The target was the DNA primase/polymerase bifunctional N-terminal domain-containing protein from Corynebacterium.

Target sequence: MTQTARWARADKKKPITPTGRPASSTDNSTWSRYRDVQQGAGDGYGVMLGGGLGCYDLDHCIDDGVVASWAVEFIGEIPEEIVFMERSVSGTGIHVFVEADETPGYRRGKVERYSRGRFIRVTGVRLEV

Starting minibinder sequence: QTVSEKFDEIYRAAVAEFHRLHAAGMKDLREIVRRANALAKRMARERGLSQALVRLLEIYIDLKEEEARQ

Backbone model:
């Protein structure tokens, strides 16, 4: 098994290659392996959603280090298998990575859900609720 | 042993578990991925690898690629 090309460097929230060229969440020829995004252009890296990987993006749910009760309740009711959960780049949001079939994205209030055609920065900043 | 080396062991163990379950005749490939990923998570917890959690996401992604190959 070889490492899958589903990763990209980031310039803020925009995906780029390790050499600084644009990457596209809908063109997998522009994607990189995890190993190749540990260094390079931009200020971080992330992952392209799809292929069974989705993400709930909970916005503005951490205030002064405290996770809002609505976010705790929401996470506890997520029907999908949770793969990985982290704080967002700003530190005030939560990324909940889930196993999910590809469906159109949606937004409802402070919650967005994507399961295809979207780049999400990863932080690795642990979150326990 | 480095954190990276510990995750390489976990990675290999998760991939081996996928193939073991598949060879044993389990037909639900999503369940195979789920079990292999659960093994990776458990091994990471047992080894105190809390700071390298993004590697668990990498392992999951590669397990899903293997599922797609089957």
């Amino acid at each position: 098994m070889t490492q899958t090309a589903r990763w990209a460097r980031a310039d803020k929230k925009k995906p780029i290659t390790p050499t600084g060229r644009p990457a596209s969440s809908t063109d997998n020829s522009t994607w990189s392996r995890y190993r190749d995004v540990q260094q390079g252009a931009g200020d971080g890296y992330g992952v392209m959603l799809g292929g069974g990987l989705g993400c709930y993006d909970l916005d503005h749910c951490i205030d002064d280090g405290v996770v809002a009760s609505w976010a705790v309740e929401f996470i506890g009711e997520i029907p999908e298998e949770i793969v990985f959960m982290e704080r967002s780049v700003s530190g005030t949001g939560i990324h909940v990575f889930v196993e999910a079939d590809e469906t159109p994205g949606y937004r409802r209030g402070k919650v967005e859900r994507y399961s295809r055609g979207r780049f999400i920065r990863v932080t690795g900043v642990r979150l326990e609720v | 042993q480095t954190v990276s080396e510990k995750f390489d062991e976990i990675y290999r163990a998760a991939v081996a578990e996928f193939h073991r379950l598949h060879a044993a005749g389990m037909k639900d490939l999503r369940e195979i991925v789920r079990r292999a990923n659960a093994l990776a998570k458990r091994m990471a917890r047992e080894r105190g690898l809390s700071q390298a959690l993004v590697r668990l996401l990498e392992i999951y992604i590669d397990l899903k690629e293997e599922e797609a190959r089957q």

All structures were computed, and every binding outcome was a prediction drawn from a modelled interface rather than a measurement.

## Trial 1: p.Val54Ile and p.Glu58Leu

Introducing p.Val54Ile and p.Glu58Leu into helix 3 sharply lowered computed binding relative to the starting design, which served as the first baseline. Binder Val54 had rested against target Trp7, Tyr34 and Val122, while Glu58 had met the same two aromatic rings and hydrogen-bonded to target Gln3. The variant could not be placed reliably. Crowding by the larger isoleucine and loss of the hydrogen bond were both plausible causes.

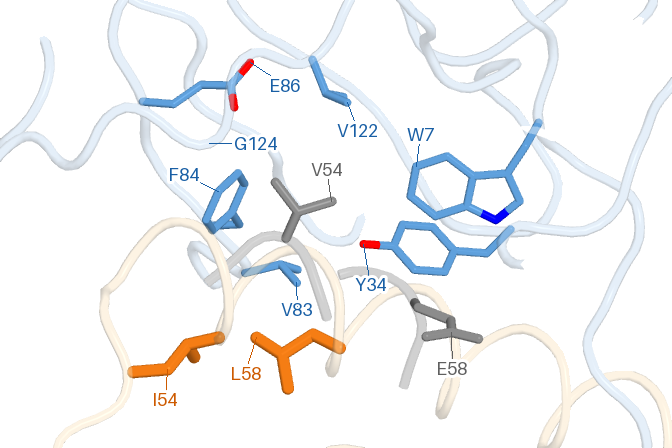
Mutations p.Val54Ile and p.Glu58Leu are laid onto the baseline pose, with old side chains in gray, new ones in orange, and target residues including Trp7, Tyr34 and Val122 in blue. Only one of the repeated predictions is pictured each time, with dashes for its possible hydrogen bonds; some don't hold up in repeat predictions, and the text doesn't count them.

## Trial 2: p.Leu57Ala and p.Lys64Glu

The helix 3 pair p.Leu57Ala and p.Lys64Glu was strongly disfavored by the calculation. Binder Leu57 had occupied a hydrophobic patch formed by target Trp7, Leu53, Phe84 and Phe97, whereas Lys64 had only grazed target Gly51, Gly52 and Glu99. No dependable pose emerged, but alanine probably left the patch underfilled, and the new glutamate may have repelled Glu99.

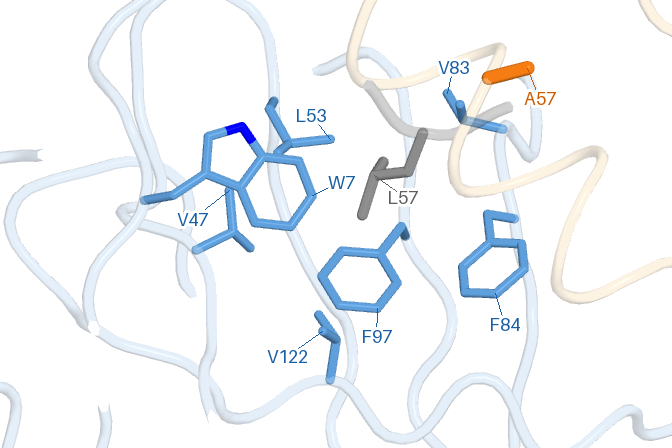
Mutation p.Leu57Ala is overlaid on the baseline pose among target Trp7, Leu53, Phe84 and Phe97.

## Trial 3: p.Lys41Ser and p.Lys64Thr

With p.Lys41Ser in helix 2 and p.Lys64Thr in helix 3, the binder was predicted to bind far more weakly. Its Lys41 had hydrogen-bonded to the backbone of target Ile82 and Val83 and lain against Val83. Serine was presumably too short to reach that strand, although the variant's placement was uncertain and a contribution from the lightly engaged position 64 could not be excluded.

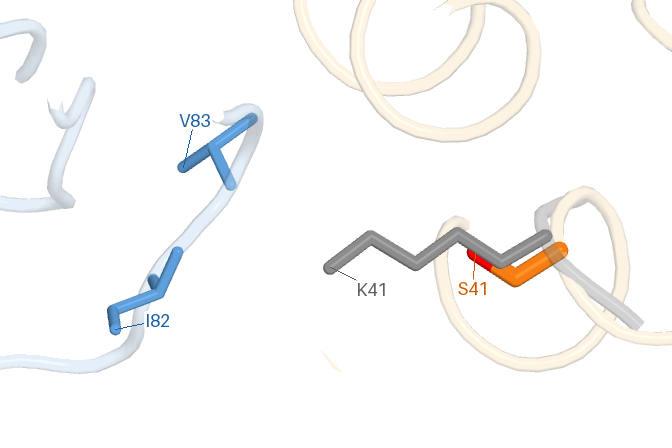
Mutation p.Lys41Ser is superimposed on the baseline pose beside target Ile82 and Val83.

## Trial 4: p.Glu58Arg and p.Arg69Gln

Mutations p.Glu58Arg and p.Arg69Gln, both in helix 3, made the modelled interface deteriorate greatly. The binder adopted another pose, in which Arg58 merely brushed target Glu128 in place of the glutamate's contacts with target Gln3, Trp7 and Tyr34. Position 69 lost its faint contact with target Met1 and Thr2. A longer, oppositely charged side chain may have been incompatible with the original site of Glu58.

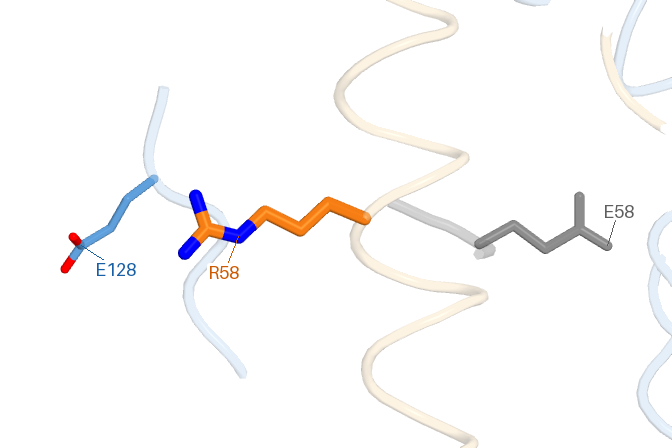
Mutation p.Glu58Arg is shown near target Glu128, with the old binder laid onto the new pose.

## Trial 5: p.Arg55Leu and p.Asp62Tyr

The variant carrying p.Arg55Leu and p.Asp62Tyr in helix 3 was far inferior by the score. Binder Arg55 had leaned on target Tyr34, and Asp62 had contacted target Gln3 while hydrogen-bonding to both the backbone and side chain of target Thr4. A bulky tyrosine seemed unlikely to reproduce the geometry of that compact carboxylate, though no trustworthy pose was available to confirm this.

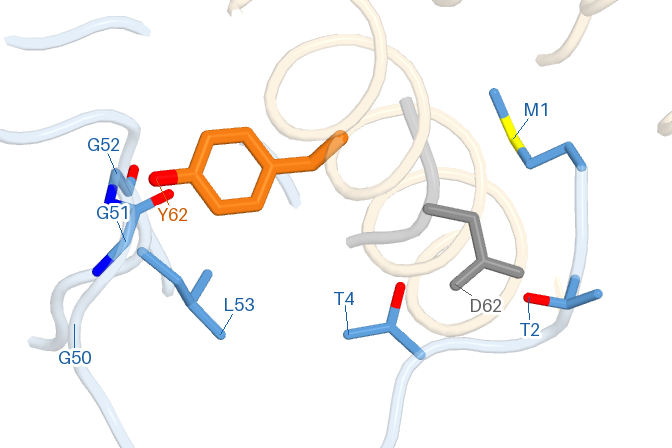
Mutation p.Asp62Tyr is laid onto the baseline pose near target Met1, Thr2 and Thr4.

## Trial 6: p.Lys41Gly and p.Glu58Ala

Computed binding fell steeply with p.Lys41Gly in helix 2 and p.Glu58Ala in helix 3. The binder shifted to a different pose, and neither new residue held a stable contact with the target. Truncation had removed the side chains that hydrogen-bonded to target Ile82, Val83 and Gln3, which suggested that they helped to orient the binder. Glycine may also have destabilized helix 2.

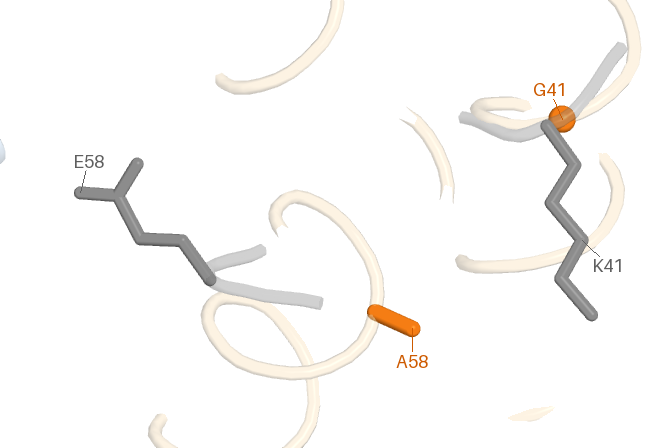
Mutations p.Lys41Gly and p.Glu58Ala are shown with the old binder laid onto the new pose and no target residue close enough to draw.

## Trial 7: p.Tyr60Phe and p.Ile61Val

Combining p.Tyr60Phe and p.Ile61Val in helix 3 greatly improved the modelled interface, and both mutations were carried into a new baseline. Binder Phe60 retained the tyrosine's packing against target Leu53, Val83 and Glu99 but, lacking the hydroxyl, lost the hydrogen bond to the backbone of target Gly52. Binder Val61 still met target Thr4 and Arg6, while the isoleucine's contacts with target Trp7 and Leu53 disappeared.

These losses did not explain the gain. Slightly smaller side chains may have let the helix settle more comfortably, but neither mutation was tested alone.

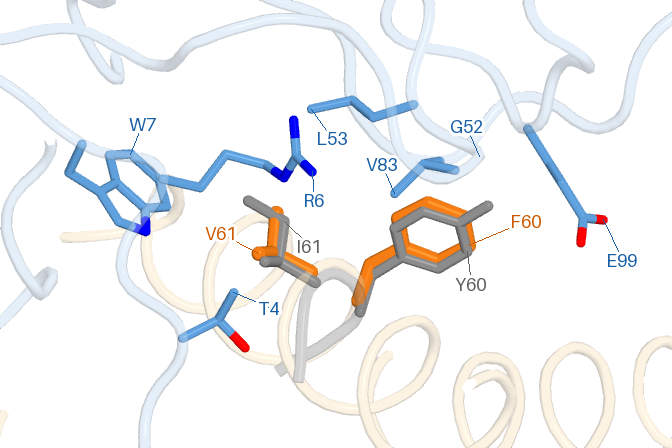
Mutations p.Tyr60Phe and p.Ile61Val are shown with target Thr4, Arg6, Trp7, Gly52, Leu53, Val83 and Glu99.

## Trial 8: p.Arg30Val and p.Leu63Met

Against the new baseline, p.Arg30Val in helix 2 and p.Leu63Met in helix 3 were heavily disfavored by the calculation. Binder Arg30 had formed a salt bridge with target Asp101, whereas Leu63 had made no persistent target contact. Removal of the charge pair was therefore the more obvious explanation, although the variant's pose remained unresolved.

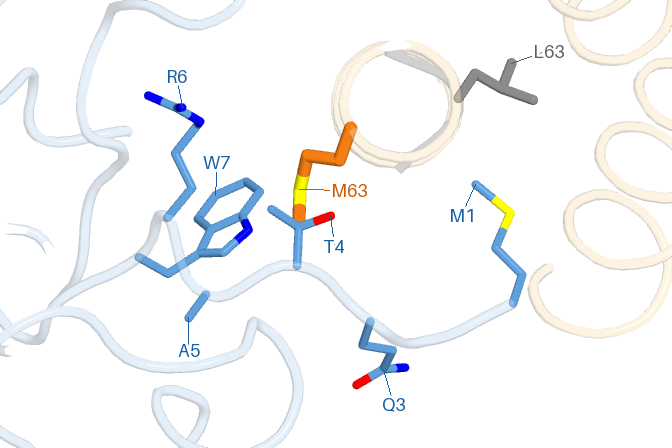
Mutation p.Leu63Met is overlaid on the baseline pose with target Met1, Gln3, Thr4, Arg6 and Trp7.

## Trial 9: p.Leu53Val and p.Leu57Ala

Much weaker binding was predicted for p.Leu53Val, in the loop preceding helix 3, together with p.Leu57Ala. The binder's Leu53 had lain against target Phe84 and Arg126, next to the hydrophobic patch covered by binder Leu57. Both mutations reduced nonpolar bulk, and the complex could not be modelled with confidence. This second result with Ala57 was consistent with a need for leucine there, though again a second mutation was present.

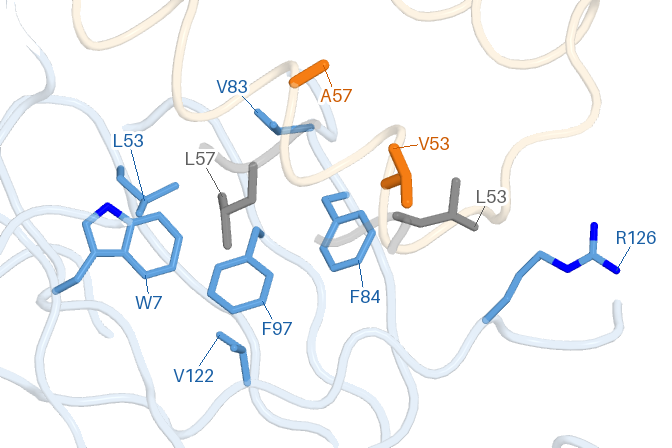
Mutations p.Leu53Val and p.Leu57Ala are superimposed on the baseline pose near target Trp7, Phe84, Phe97 and Arg126.

## Trial 10: p.Glu65Ser and p.Glu66Lys

Late in helix 3, p.Glu65Ser and p.Glu66Lys drove computed binding far down. The pose changed, position 65 lost its packing against target Thr4, and position 66, previously without a regular partner, lightly touched target Gln38 and Tyr45. The lost packing or the shift toward positive charge could have promoted the rearrangement.

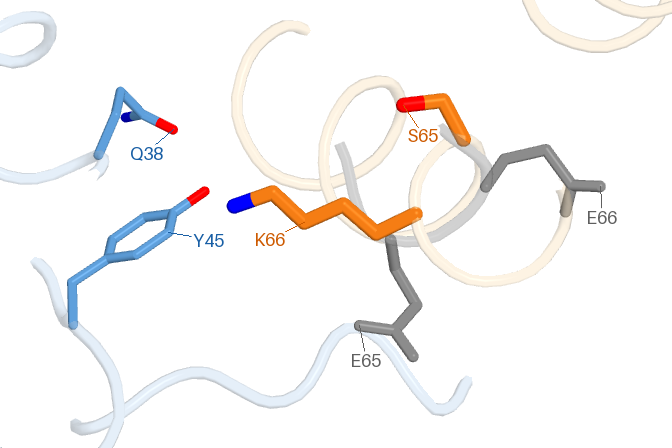
Mutations p.Glu65Ser and p.Glu66Lys are shown with target Gln38 and Tyr45, the old binder being laid onto the new pose.

## Trial 11: p.Asp62Gln and p.Leu63Ile

The modelled interface deteriorated severely when helix 3 received p.Asp62Gln and p.Leu63Ile. In an altered pose, binder Gln62 hydrogen-bonded to target Tyr34 and contacted target Gln38 and Tyr45, while Ile63 skimmed target Tyr45 and the stretch from Val122 to Gly124. These new interactions apparently did not compensate for leaving the original arrangement, including the aspartate's hydrogen bonds to target Thr4.

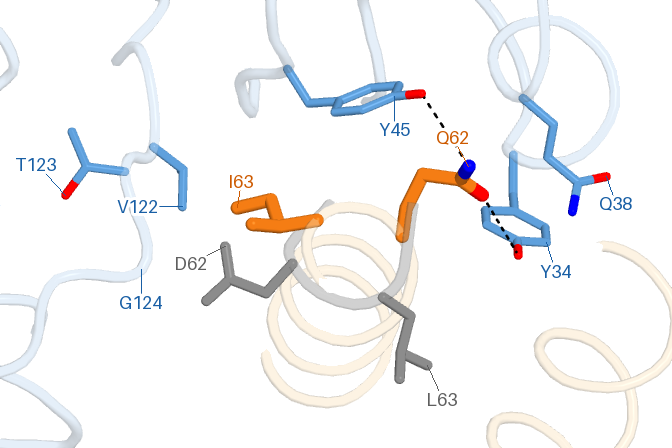
Mutations p.Asp62Gln and p.Leu63Ile are shown near target Tyr34, Gln38 and Tyr45, with the old binder laid onto the new pose.

## Trial 12: p.Gln51Leu and p.Leu53His

The loop mutations p.Gln51Leu and p.Leu53His gave a design that was predicted to bind more tightly, and it became the baseline. Binder Gln51 had lacked a stable partner, whereas Leu51 made glancing contact with target Phe84. Binder His53 also only brushed Phe84, giving up the leucine's firmer packing there and on target Arg126.

Nearby, binder Ala52 now packed against target Arg126, and Val54 gained target Tyr45. The benefit may thus have come from an adjustment of the loop and the start of helix 3 more than from the new side chains' own contacts.

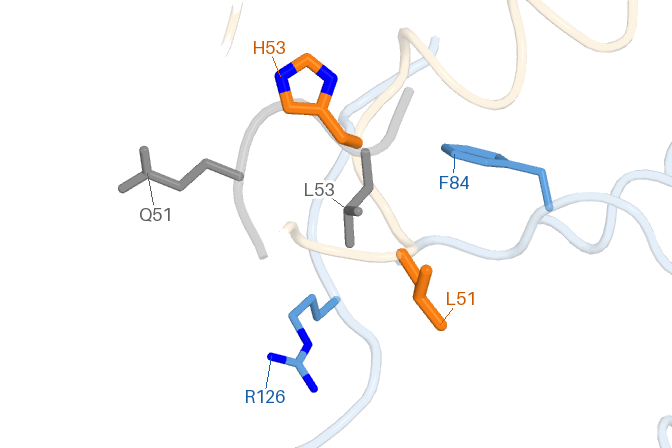
Mutations p.Gln51Leu and p.Leu53His are shown beside target Phe84 and Arg126.

## Trial 13: p.Arg55Gln and p.Leu57Ile

Adding p.Arg55Gln and p.Leu57Ile to helix 3 produced a design greatly inferior by the score. Binder Gln55 preserved the contact with target Tyr34, and Ile57 kept target Trp7, Phe84 and Phe97 but no longer reached target Leu53. Elsewhere, binder Arg30 and Lys64 lost their packing against target Glu99. A new contact between binder Phe60 and target Gly52, and the separation of binder Glu67 from the like-charged Glu99, did not make up the difference. Isoleucine branches closer to the backbone than leucine and may have fitted the patch less well, although the lost charge at position 55 could also have mattered.

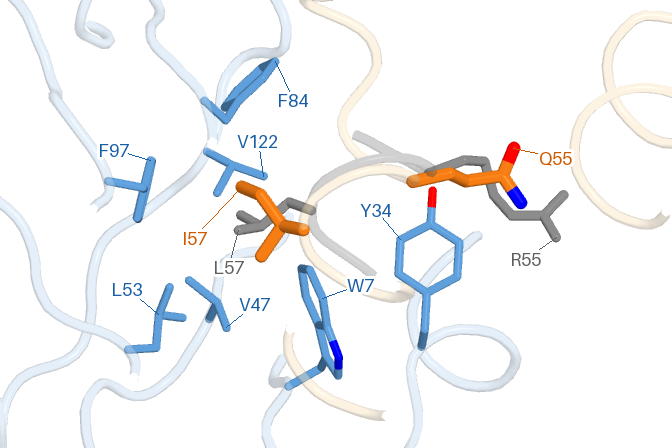
Mutations p.Arg55Gln and p.Leu57Ile are shown among target Trp7, Tyr34, Leu53, Phe84 and Phe97.

## Trial 14: p.Arg55Val and p.Leu57Thr

At the same positions, p.Arg55Val and p.Leu57Thr were strongly disfavored by the calculation. No reliable binding mode was found. Valine may have been too short to replace arginine against target Tyr34, and threonine offered a small, polar side chain to the patch around target Trp7 and Phe97. Both residues are also beta-branched, which generally suits helices poorly.

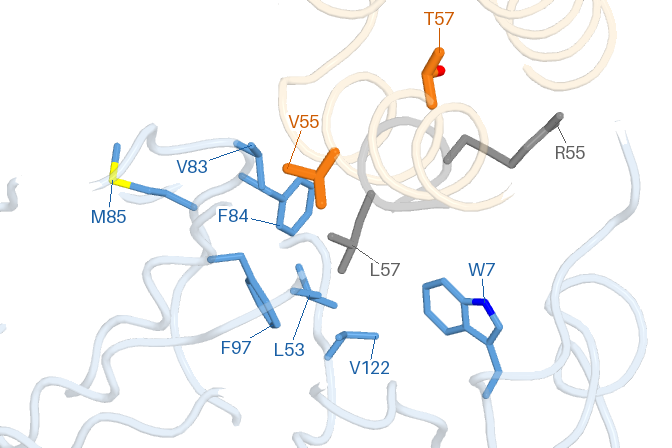
Mutations p.Arg55Val and p.Leu57Thr are laid onto the baseline pose near target Trp7, Leu53, Phe84 and Phe97.

## Trial 15: p.Val54Pro and p.Asp62Glu

With p.Val54Pro and p.Asp62Glu in helix 3, computed binding was essentially unchanged, and the baseline was retained. Binder Pro54 kept target Tyr34, Tyr45 and Val122 while exchanging target Trp7 for Gly124. Binder Glu62 preserved the hydrogen bonds to target Thr4 and added packing against it and Gln3. Meanwhile, binder Glu58 regained contact with target Trp7, and Arg69 lost its hydrogen bond and packing with target Thr2.

Proline was probably tolerated because it lay at the start of the helix, and glutamate because it conserved the carboxylate, although opposing effects could have cancelled.

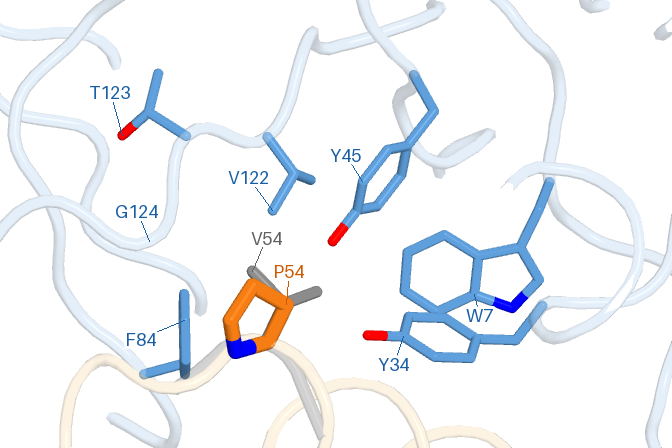
Mutation p.Val54Pro is shown with target Trp7, Tyr34, Tyr45, Val122 and Gly124.

## Trial 16: p.Arg30Trp and p.Glu58Asp

The binder bearing p.Arg30Trp in helix 2 and p.Glu58Asp in helix 3 was predicted to bind much more weakly. Its Arg30 had formed salt bridges with target Glu99 and Asp101, which tryptophan could not supply. Binder Glu58 had rested on target Tyr34, perhaps beyond the reach of aspartate. Both explanations remained inferences, since the variant had no well-defined pose.

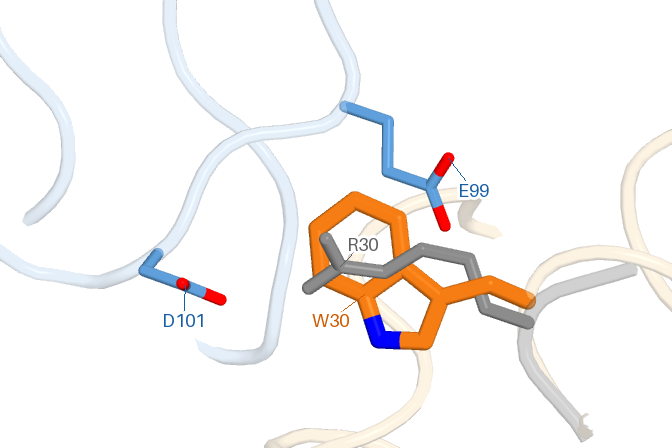
Mutation p.Arg30Trp is overlaid on the baseline pose beside target Glu99 and Asp101.

## The resulting design and the target's preferences

The best design came from trial 12 and carried p.Gln51Leu, p.Leu53His, p.Tyr60Phe and p.Ile61Val. It was far superior to the starting design by the score, and its interface was predicted with confidence.

Final sequence: QTVSEKFDEIYRAAVAEFHRLHAAGMKDLREIVRRANALAKRMARERGLSLAHVRLLEIFVDLKEEEARQ

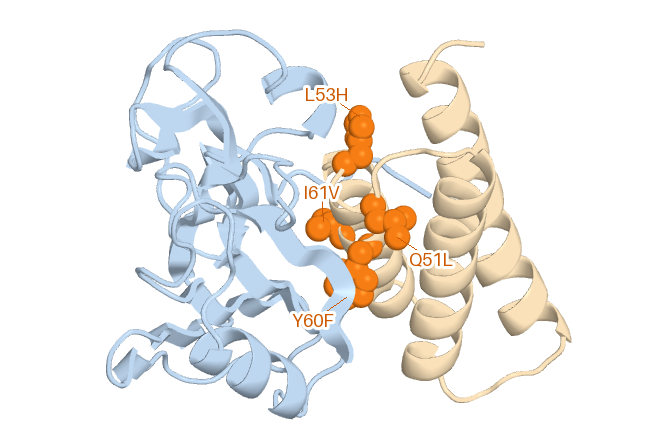
The whole final complex is shown with the target in pale blue, the binder in pale orange, and side chains that differ from the start as orange spheres.

Because mutations were always paired, preferences at single positions remained tentative. The predictions favored a closely fitted hydrophobic face on binder helix 3, with leucine at position 57 against target Trp7, Leu53, Phe84 and Phe97, and a compact valine or proline at position 54 against target Tyr34, Tyr45 and Val122. They also favored binder Phe60 with Val61 further along this face, and Leu51 with His53 in the preceding loop.

Around that core, the calculation preferred a carboxylate at binder position 62 for target Thr4, lysine at 41 for the backbone of target Ile82 and Val83, and the long side chains of Arg55 and Glu58 against target Tyr34. The target's acidic Glu99 was met by binder Arg30, Arg34 and Lys64, with Arg30 also bridging to target Asp101. The predictions argued against shortening or beta-branching binder position 57, removing or reversing the charges at 30, 41, 55, 62 and 64 to 66, and replacing Glu58, even with aspartate.